# Shaping a nanobody's interface with a Fido domain protein

The target is a Fido domain-containing protein from Bacillota: MIYPSLEQIISDQAMIVQYTGGSPGIKDQKLLESAYYNPLQTFEGEELYPAIEEKFAVLCYGLGQNHSFQDGNKRIAVHTLTVGLEVNGIEITYTQQELIGLGLAIAQSQCSKDCILKWIEEHKKSI

The starting binder is a nanobody: QVQLVETGGGLVQPGGSLRLSCTASGFTFSISANYWVRQAPGKGLEWLSGIFQNGNYKSYARSVKGRFTISRDNAKNTLYLQMNSLQPDDTAVYFCVKIVFEDGKYGFRYYWGQGTQVTVSS

Predicted structure:
């Protein structure tokens, strides 16, 4: 399994806001680290989120919900989800509007981990 | 028709240096960024460095900061990684990755090169 480094996520946030608008930078380091490490947690030696899709759904939720960056929290959340799935060989298809809708739903607390998981499954290529 | 080709890998002694190149072809004009990524034998992929299309906002993983330098030449459509002070645990296949923004703010498309082998051994 391929998991992004924290440095990669921070760099990606800066890239995204440079080209799409907003301020780069971390608003709350502890909340960022919480979002980053939560998908990797274990309990009694077992991963809480063993599936790749689960890990990236939890990561996406945390990045979108925690408001850890100055700007672009929705954008980095859905970016990290789609990148993480693609580099792990999980192909998904979606429109721009569908991805924006997911980001908004996360930010408005209308889509948690399970909702994001359903979104991933609905957007996987069948073949 | 899009293509990324890495060159510059090879065998080098510990403490030595190599410069990797990645030449892009077949891409239409678009906003993009680049990564260098490596995979050591029996290990997962490791992100090493990133650079924006205009050359700004260079970033590095802690494992290579101070030893590796990313740069690009937009006229030649070529990305570079200067690797100094190489050690045996830098032995890996090194991949060039191009991230192209799709229309809008949220879509990215990733393109990978085939990789170039770097071996650090006496």

The site is mostly helical. It takes in the target's N-terminal stretch up to T20, the segment from K74 to E86, and a patch around Q96, L99 and I100. All structures and outcomes described here come from a computational model, so they are plausible predictions that no experiment has checked.

Each step applies one or more changes to the parent, the best design so far. Residues are numbered sequentially along each chain, not by an antibody scheme. Target residues are labelled as such, and all others belong to the binder, whose binding loops are CDR1, CDR2 and CDR3.

## The CDR2 and CDR3 loops

Step 1 makes N54->D in CDR2. The model cannot place the starting design reliably on the target, so none of its residues has known partners. The change is predicted to be neutral. Trading an amide for a similarly sized acid leaves the placement just as uncertain, and the parent stays.

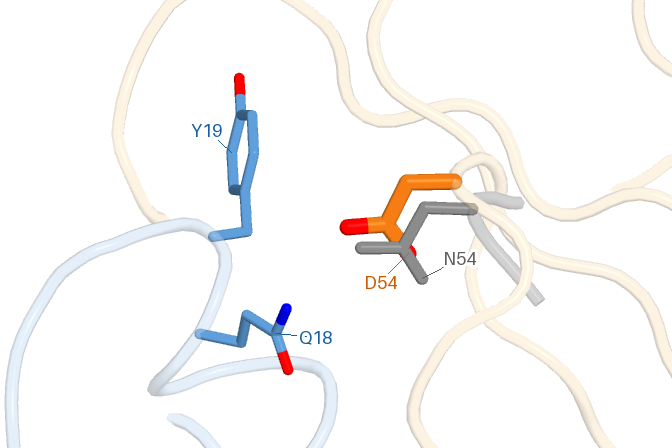
N54->D near target Q18 and Y19, with the old side chain in gray, the new one in orange and target residues in blue. Here and below, any dashes link polar atoms that lie close in one sampled model; the text counts only contacts that most of the models share.

Step 2 pairs N56->Q in CDR2 with F108->Y in CDR3, lengthening an amide and adding a hydroxyl to a ring. The modelled interaction gets weaker. There are no dependable contacts to explain why, and the pair is dropped.

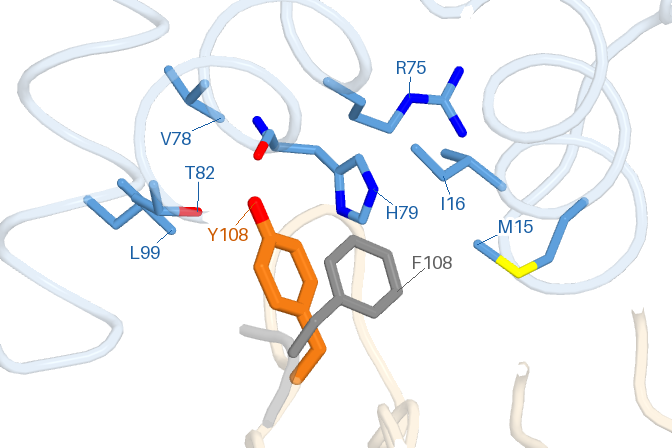
F108->Y among target residues including M15, V78, H79 and T82.

Step 3 tries Y106->H, a smaller, more polar ring in CDR3. This is predicted to be deleterious. The larger tyrosine surface may be useful, although the binder's position remains unresolved.

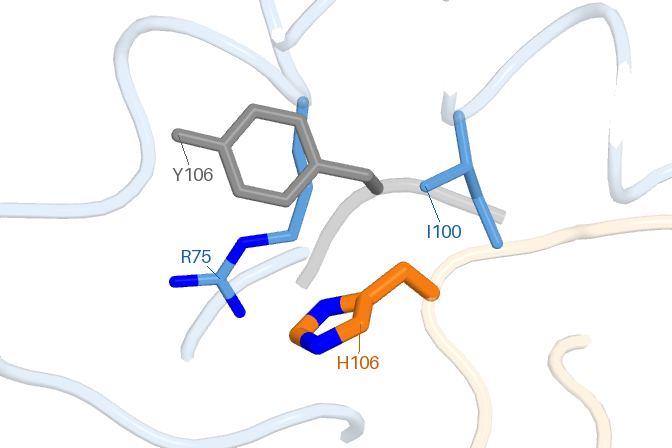
Y106->H near target R75 and I100, with the old binder laid onto the new pose.

Step 4 combines N54->V with Y110->A, making a CDR2 position nonpolar and removing a CDR3 ring. The predicted effect is damaging. Without a settled pose, the loss cannot be traced to either change.

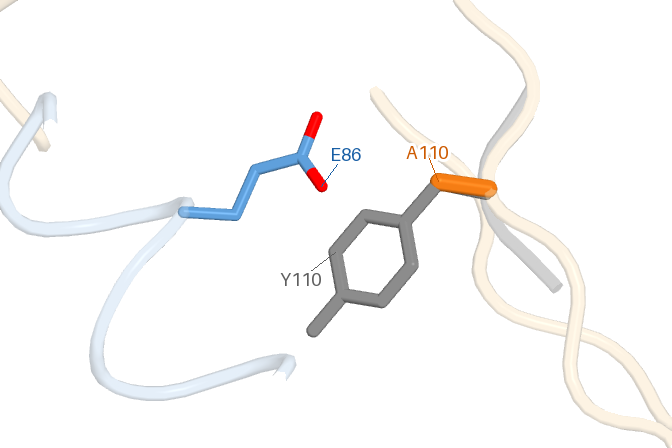
Y110->A near target E86, with the old binder laid onto the new pose.

In step 5, K105->P and Y106->E stiffen CDR3 and make it more negative. The modelled interaction weakens, again with no reliable geometry to interpret.

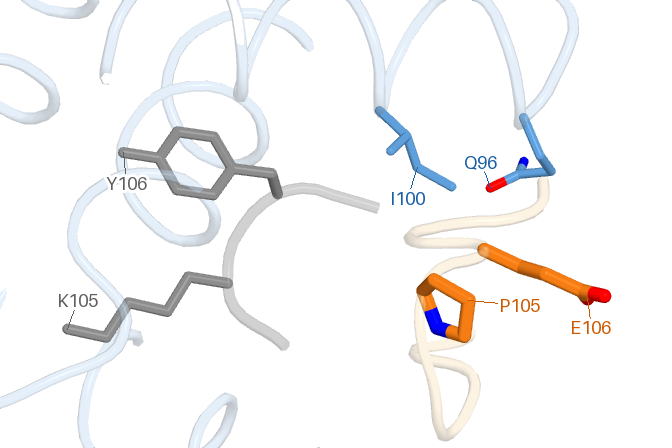
K105->P and Y106->E near target Q96 and I100, with the old binder overlaid on the new pose.

Step 6 joins Y106->H to Y110->F, which removes a hydroxyl. The pair is predicted to be deleterious. The placement is still uncertain, but the result agrees with that of H106 alone. The starting design remains the parent.

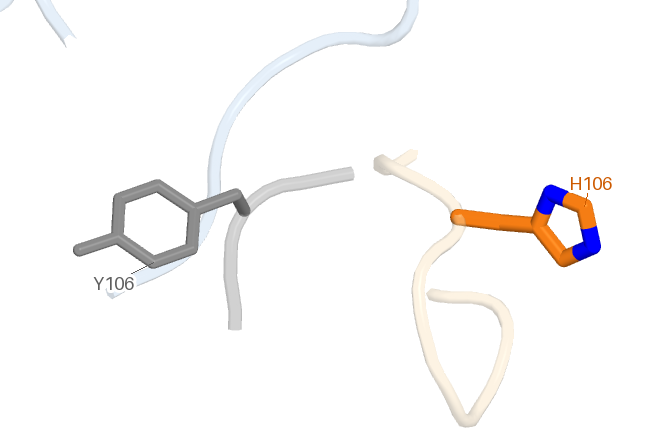
Y106->H with the old binder laid onto the new pose and no target residue near enough to draw.

## Where CDR1 meets CDR2

Step 7 makes N34->M and Y35->K in CDR1, along with F52->N in CDR2. None of the old residues has an assignable contact. The modelled interaction gets much stronger, and this variant becomes the parent.

The binder now takes up a defined position. K35 forms a salt bridge with target D12, N52 lies against target Q18 and hydrogen-bonds to it, and M34 grazes target M15. Polar side chains may suit these polar partners better than the aromatic rings they replace, but the changes arrive together and none can take the credit alone.

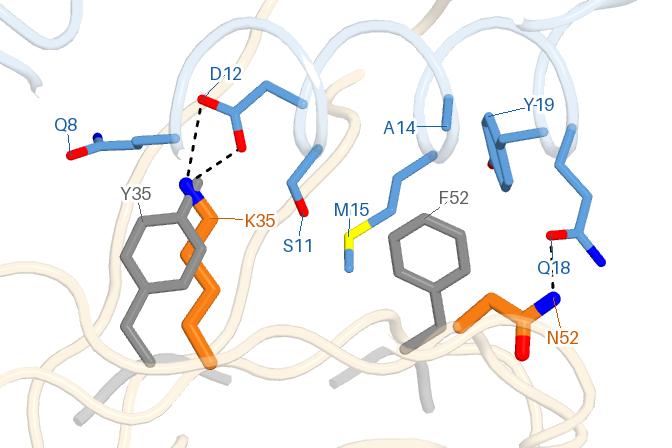
F52->N and Y35->K facing target residues including D12, M15 and Q18.

## Around the target's N-terminal helix

Step 8 introduces I51->Y, S59->W and F101->W. In the parent, I51 brushes target M15, S59 hydrogen-bonds to target S11, and F101 in CDR3 rests against target I16 and Y19. The set is predicted to be severely damaging. The binder no longer has a defined position, possibly because the enlarged side chains crowd the helix or disturb the nanobody's own packing.

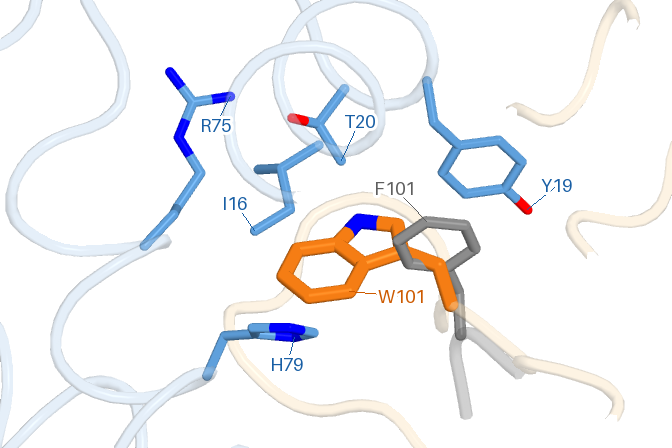
F101->W among target I16, Y19, T20, R75 and H79.

Step 9 makes only F101->D, replacing the ring that lies on target I16 and Y19. The modelled interaction gets weaker. D101 keeps just a marginal contact with target Y19, which suggests that a short, charged side chain is a poor cover for this hydrophobic patch.

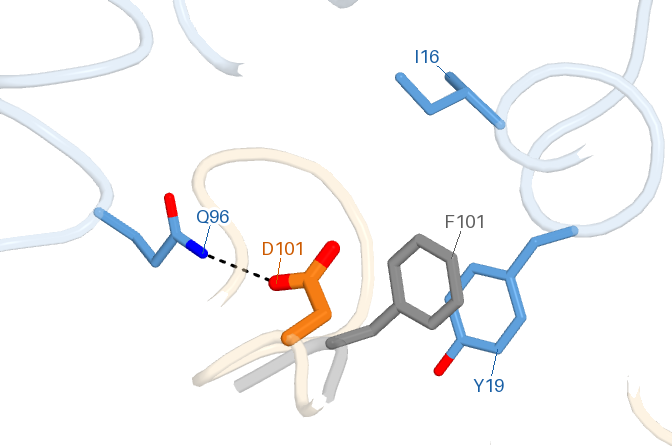
F101->D with target I16, Y19 and Q96.

Step 10 brings K105->P and Y110->N. K105 leans on target T20, and Y110 on target H79 and V83. The pair is predicted to be beneficial and is carried forward.

P105 keeps the contact with target T20, while N110 only skims target V83, so the contacts do not explain the gain. Removing a positive charge near target R75 is one possible reason. The same proline appears in step 5, but there both the parent and the accompanying change differ.

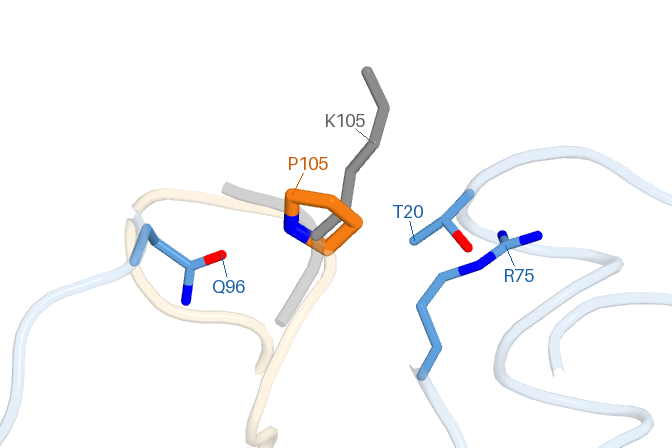
K105->P beside target T20, R75 and Q96.

Step 11 follows with P105->G, removing the ring that sits against target T20. The modelled interaction gets stronger, and the glycine variant is the new parent.

G105 itself makes only light contact with target I16, T20 and R75, but the interface shifts around it. F101 now meets target M15 and H79, and F108 reaches target T82. Meanwhile K35 loses its salt bridge to target D12, and A33 and L45 lose their packing against target M15 and I2, respectively. Glycine's flexibility probably lets CDR3 seat its aromatic rings better, enough to outweigh those losses.

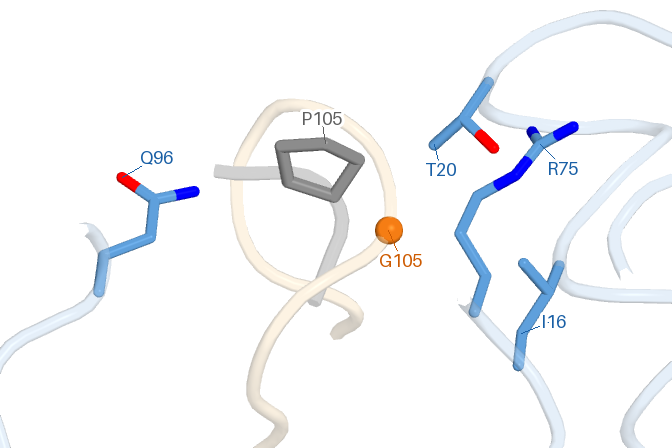
P105->G with target I16, T20, R75 and Q96.

## The aromatic contacts of CDR2 and CDR3

Step 12 makes M34->D, Y57->S and S59->T. Beforehand, M34 is at the edge of target M15, Y57 covers target A14, and S59 hydrogen-bonds to target S11. The combination is predicted to be strongly deleterious, and the model can no longer settle on a placement. The lost ring, a charge beside a nonpolar residue and an extra methyl group at a hydrogen bond could each contribute.

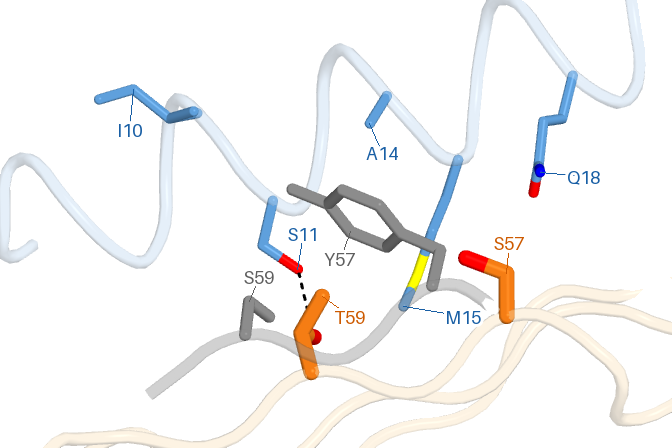
Y57->S and S59->T opposite target I10, S11, A14, M15 and Q18.

Step 13 alters CDR3 with F101->M, G104->H and Y106->W. In the parent, F101 contacts target M15, I16 and H79, and G104 lightly touches target T20, R75 and Q96. Y106 nestles among target K74, R75, V78, L99 and I100. The modelled interaction becomes much weaker.

M101 lies against target I16 and Y19, and H104 makes a backbone hydrogen bond with target R75. W106 keeps most of the tyrosine's partners but exchanges target L99 for target G103, and F108 loses target T82. The loop seems to fit less well despite the added hydrogen bond, though no single change can be blamed.

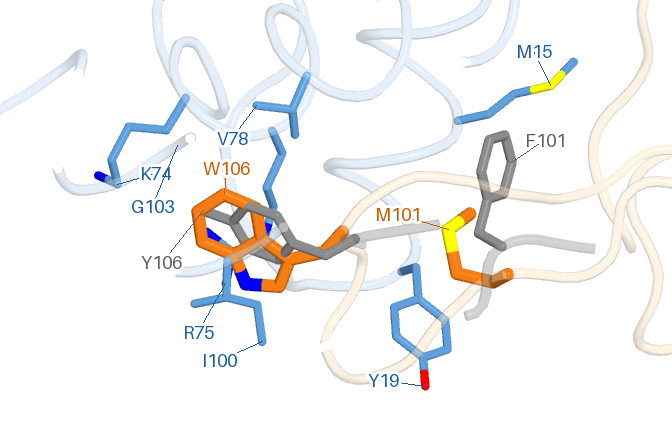
Y106->W and F101->M with target residues including M15, Y19, R75, V78 and I100.

Step 14 makes Y57->A alone, trimming away the ring over target A14. The change is predicted to be highly damaging. A57 has no consistent partner, and the hydrogen bond from N52 to target Q18 disappears too. A small alanine on a helix leaves room for a ring to lie flat, and Y57 probably uses that space while steadying the rest of CDR2.

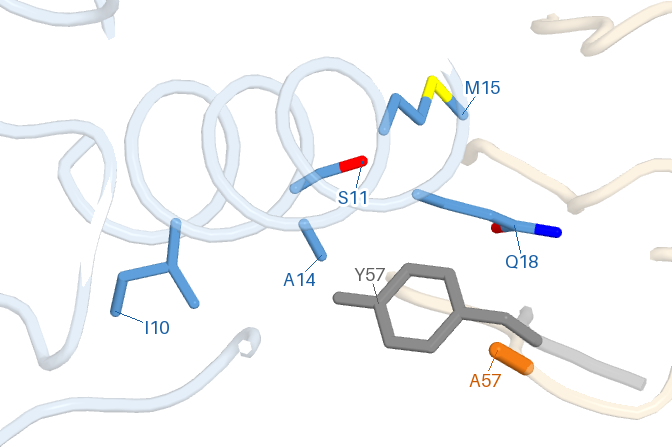
Y57->A opposite target I10, S11, A14, M15 and Q18.

## The tip of CDR3

Step 15 tests Y106->V, at the residue enclosed by target K74, R75, V78, L99 and I100. The modelled interaction weakens sharply. V106 only grazes target Q96, and F108 comes away from target T82 and V83. K35 regains its salt bridge with target D12 and L45 its contact with target I2, without making up the loss. Being hydrophobic is apparently not enough here, since valine lacks the ring's reach and flat face.

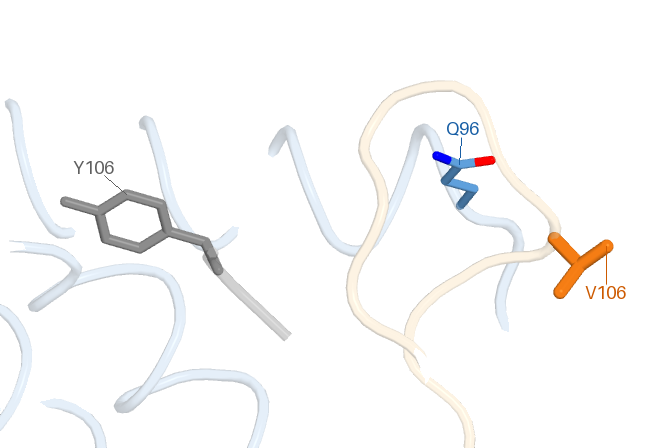
Y106->V near target Q96, with the old binder laid onto the new pose.

Step 16 couples F101->L with Y106->N. The first ring contacts target M15, I16 and H79, and the second occupies the pocket around target V78 and L99. The predicted effect is strongly deleterious, and no trustworthy pose remains. The changes are not separated here, but steps 9 and 15 suggest that both rings matter.

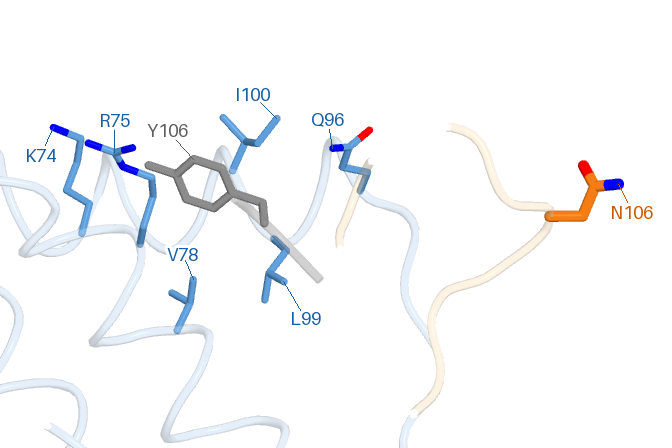
Y106->N among target K74, R75, V78, Q96, L99 and I100, with the variant laid onto the parent's pose.

Step 17 makes G105->E and G107->A, on either side of Y106. G105 lightly touches target I16, T20 and R75, and G107 does the same with target L99. The modelled interaction gets far weaker.

E105 forms a salt bridge with target R75, A107 rests on target Q96, and L45 again meets target I2. However, F101 loses target M15, and F108 loses target T82 and V83. The new side chains may gain their local contacts at the cost of the loop shape that seats these rings.

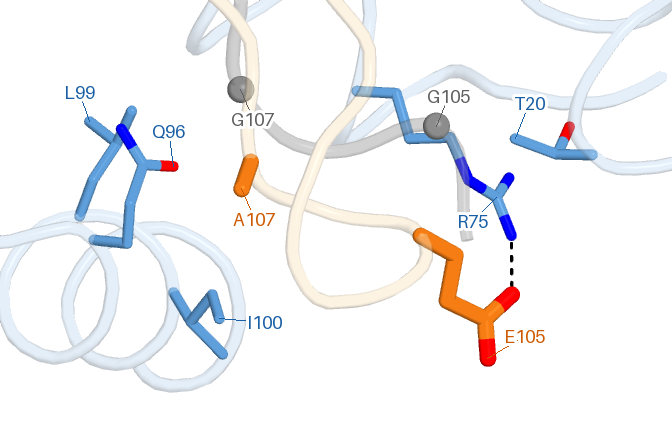
G105->E and G107->A near target T20, R75, Q96, L99 and I100, with the old binder overlaid on the new pose.

## The whole interface

The best design is the one from step 11: QVQLVETGGGLVQPGGSLRLSCTASGFTFSISAMKWVRQAPGKGLEWLSGINQNGNYKSYARSVKGRFTISRDNAKNTLYLQMNSLQPDDTAVYFCVKIVFEDGGYGFRNYWGQGTQVTVSS

It carries N34->M, Y35->K, F52->N, K105->G and Y110->N. Its modelled interaction is much stronger than that of the starting design, although the interface is predicted with only moderate confidence.

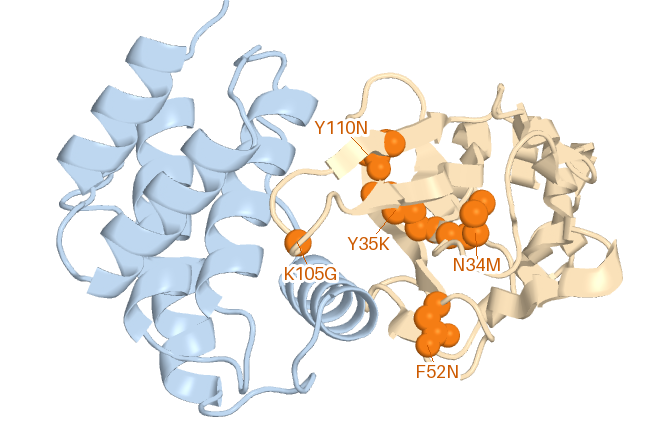
The final complex, with the target in pale blue, the binder in pale orange and the side chains that differ from the start as orange spheres.

The predictions favor a binder that lays aromatic side chains across this target's helices. F101 covers target M15, I16 and H79, while Y106 fits among target K74, R75, V78, L99 and I100. F108 lies along target H79, T82, V83 and E86, and Y57 covers target A14. Single changes support the roles of Y57, F101 and Y106, whereas that of F108 is inferred from its contacts.

Polar contacts surround these rings. N52 hydrogen-bonds to target Q18, S59 to target S11 and Q53 to target Y19. Backbone hydrogen bonds link I31 and A33 to target Y19, and D103 to target Q96. In the framework, R62 pairs with target E7, and W47 rests on target E7, Q8 and S11. Most of these binder positions are never varied, so their preferences are less certain.

The predictions also favor keeping M34, K35 and N52 as a set, with flexible glycine at 105 and possibly at 107. They argue against shrinking the interface rings, putting an acid at 101, adding several bulky residues along the N-terminal helix, or gaining a salt bridge at the expense of aromatic packing.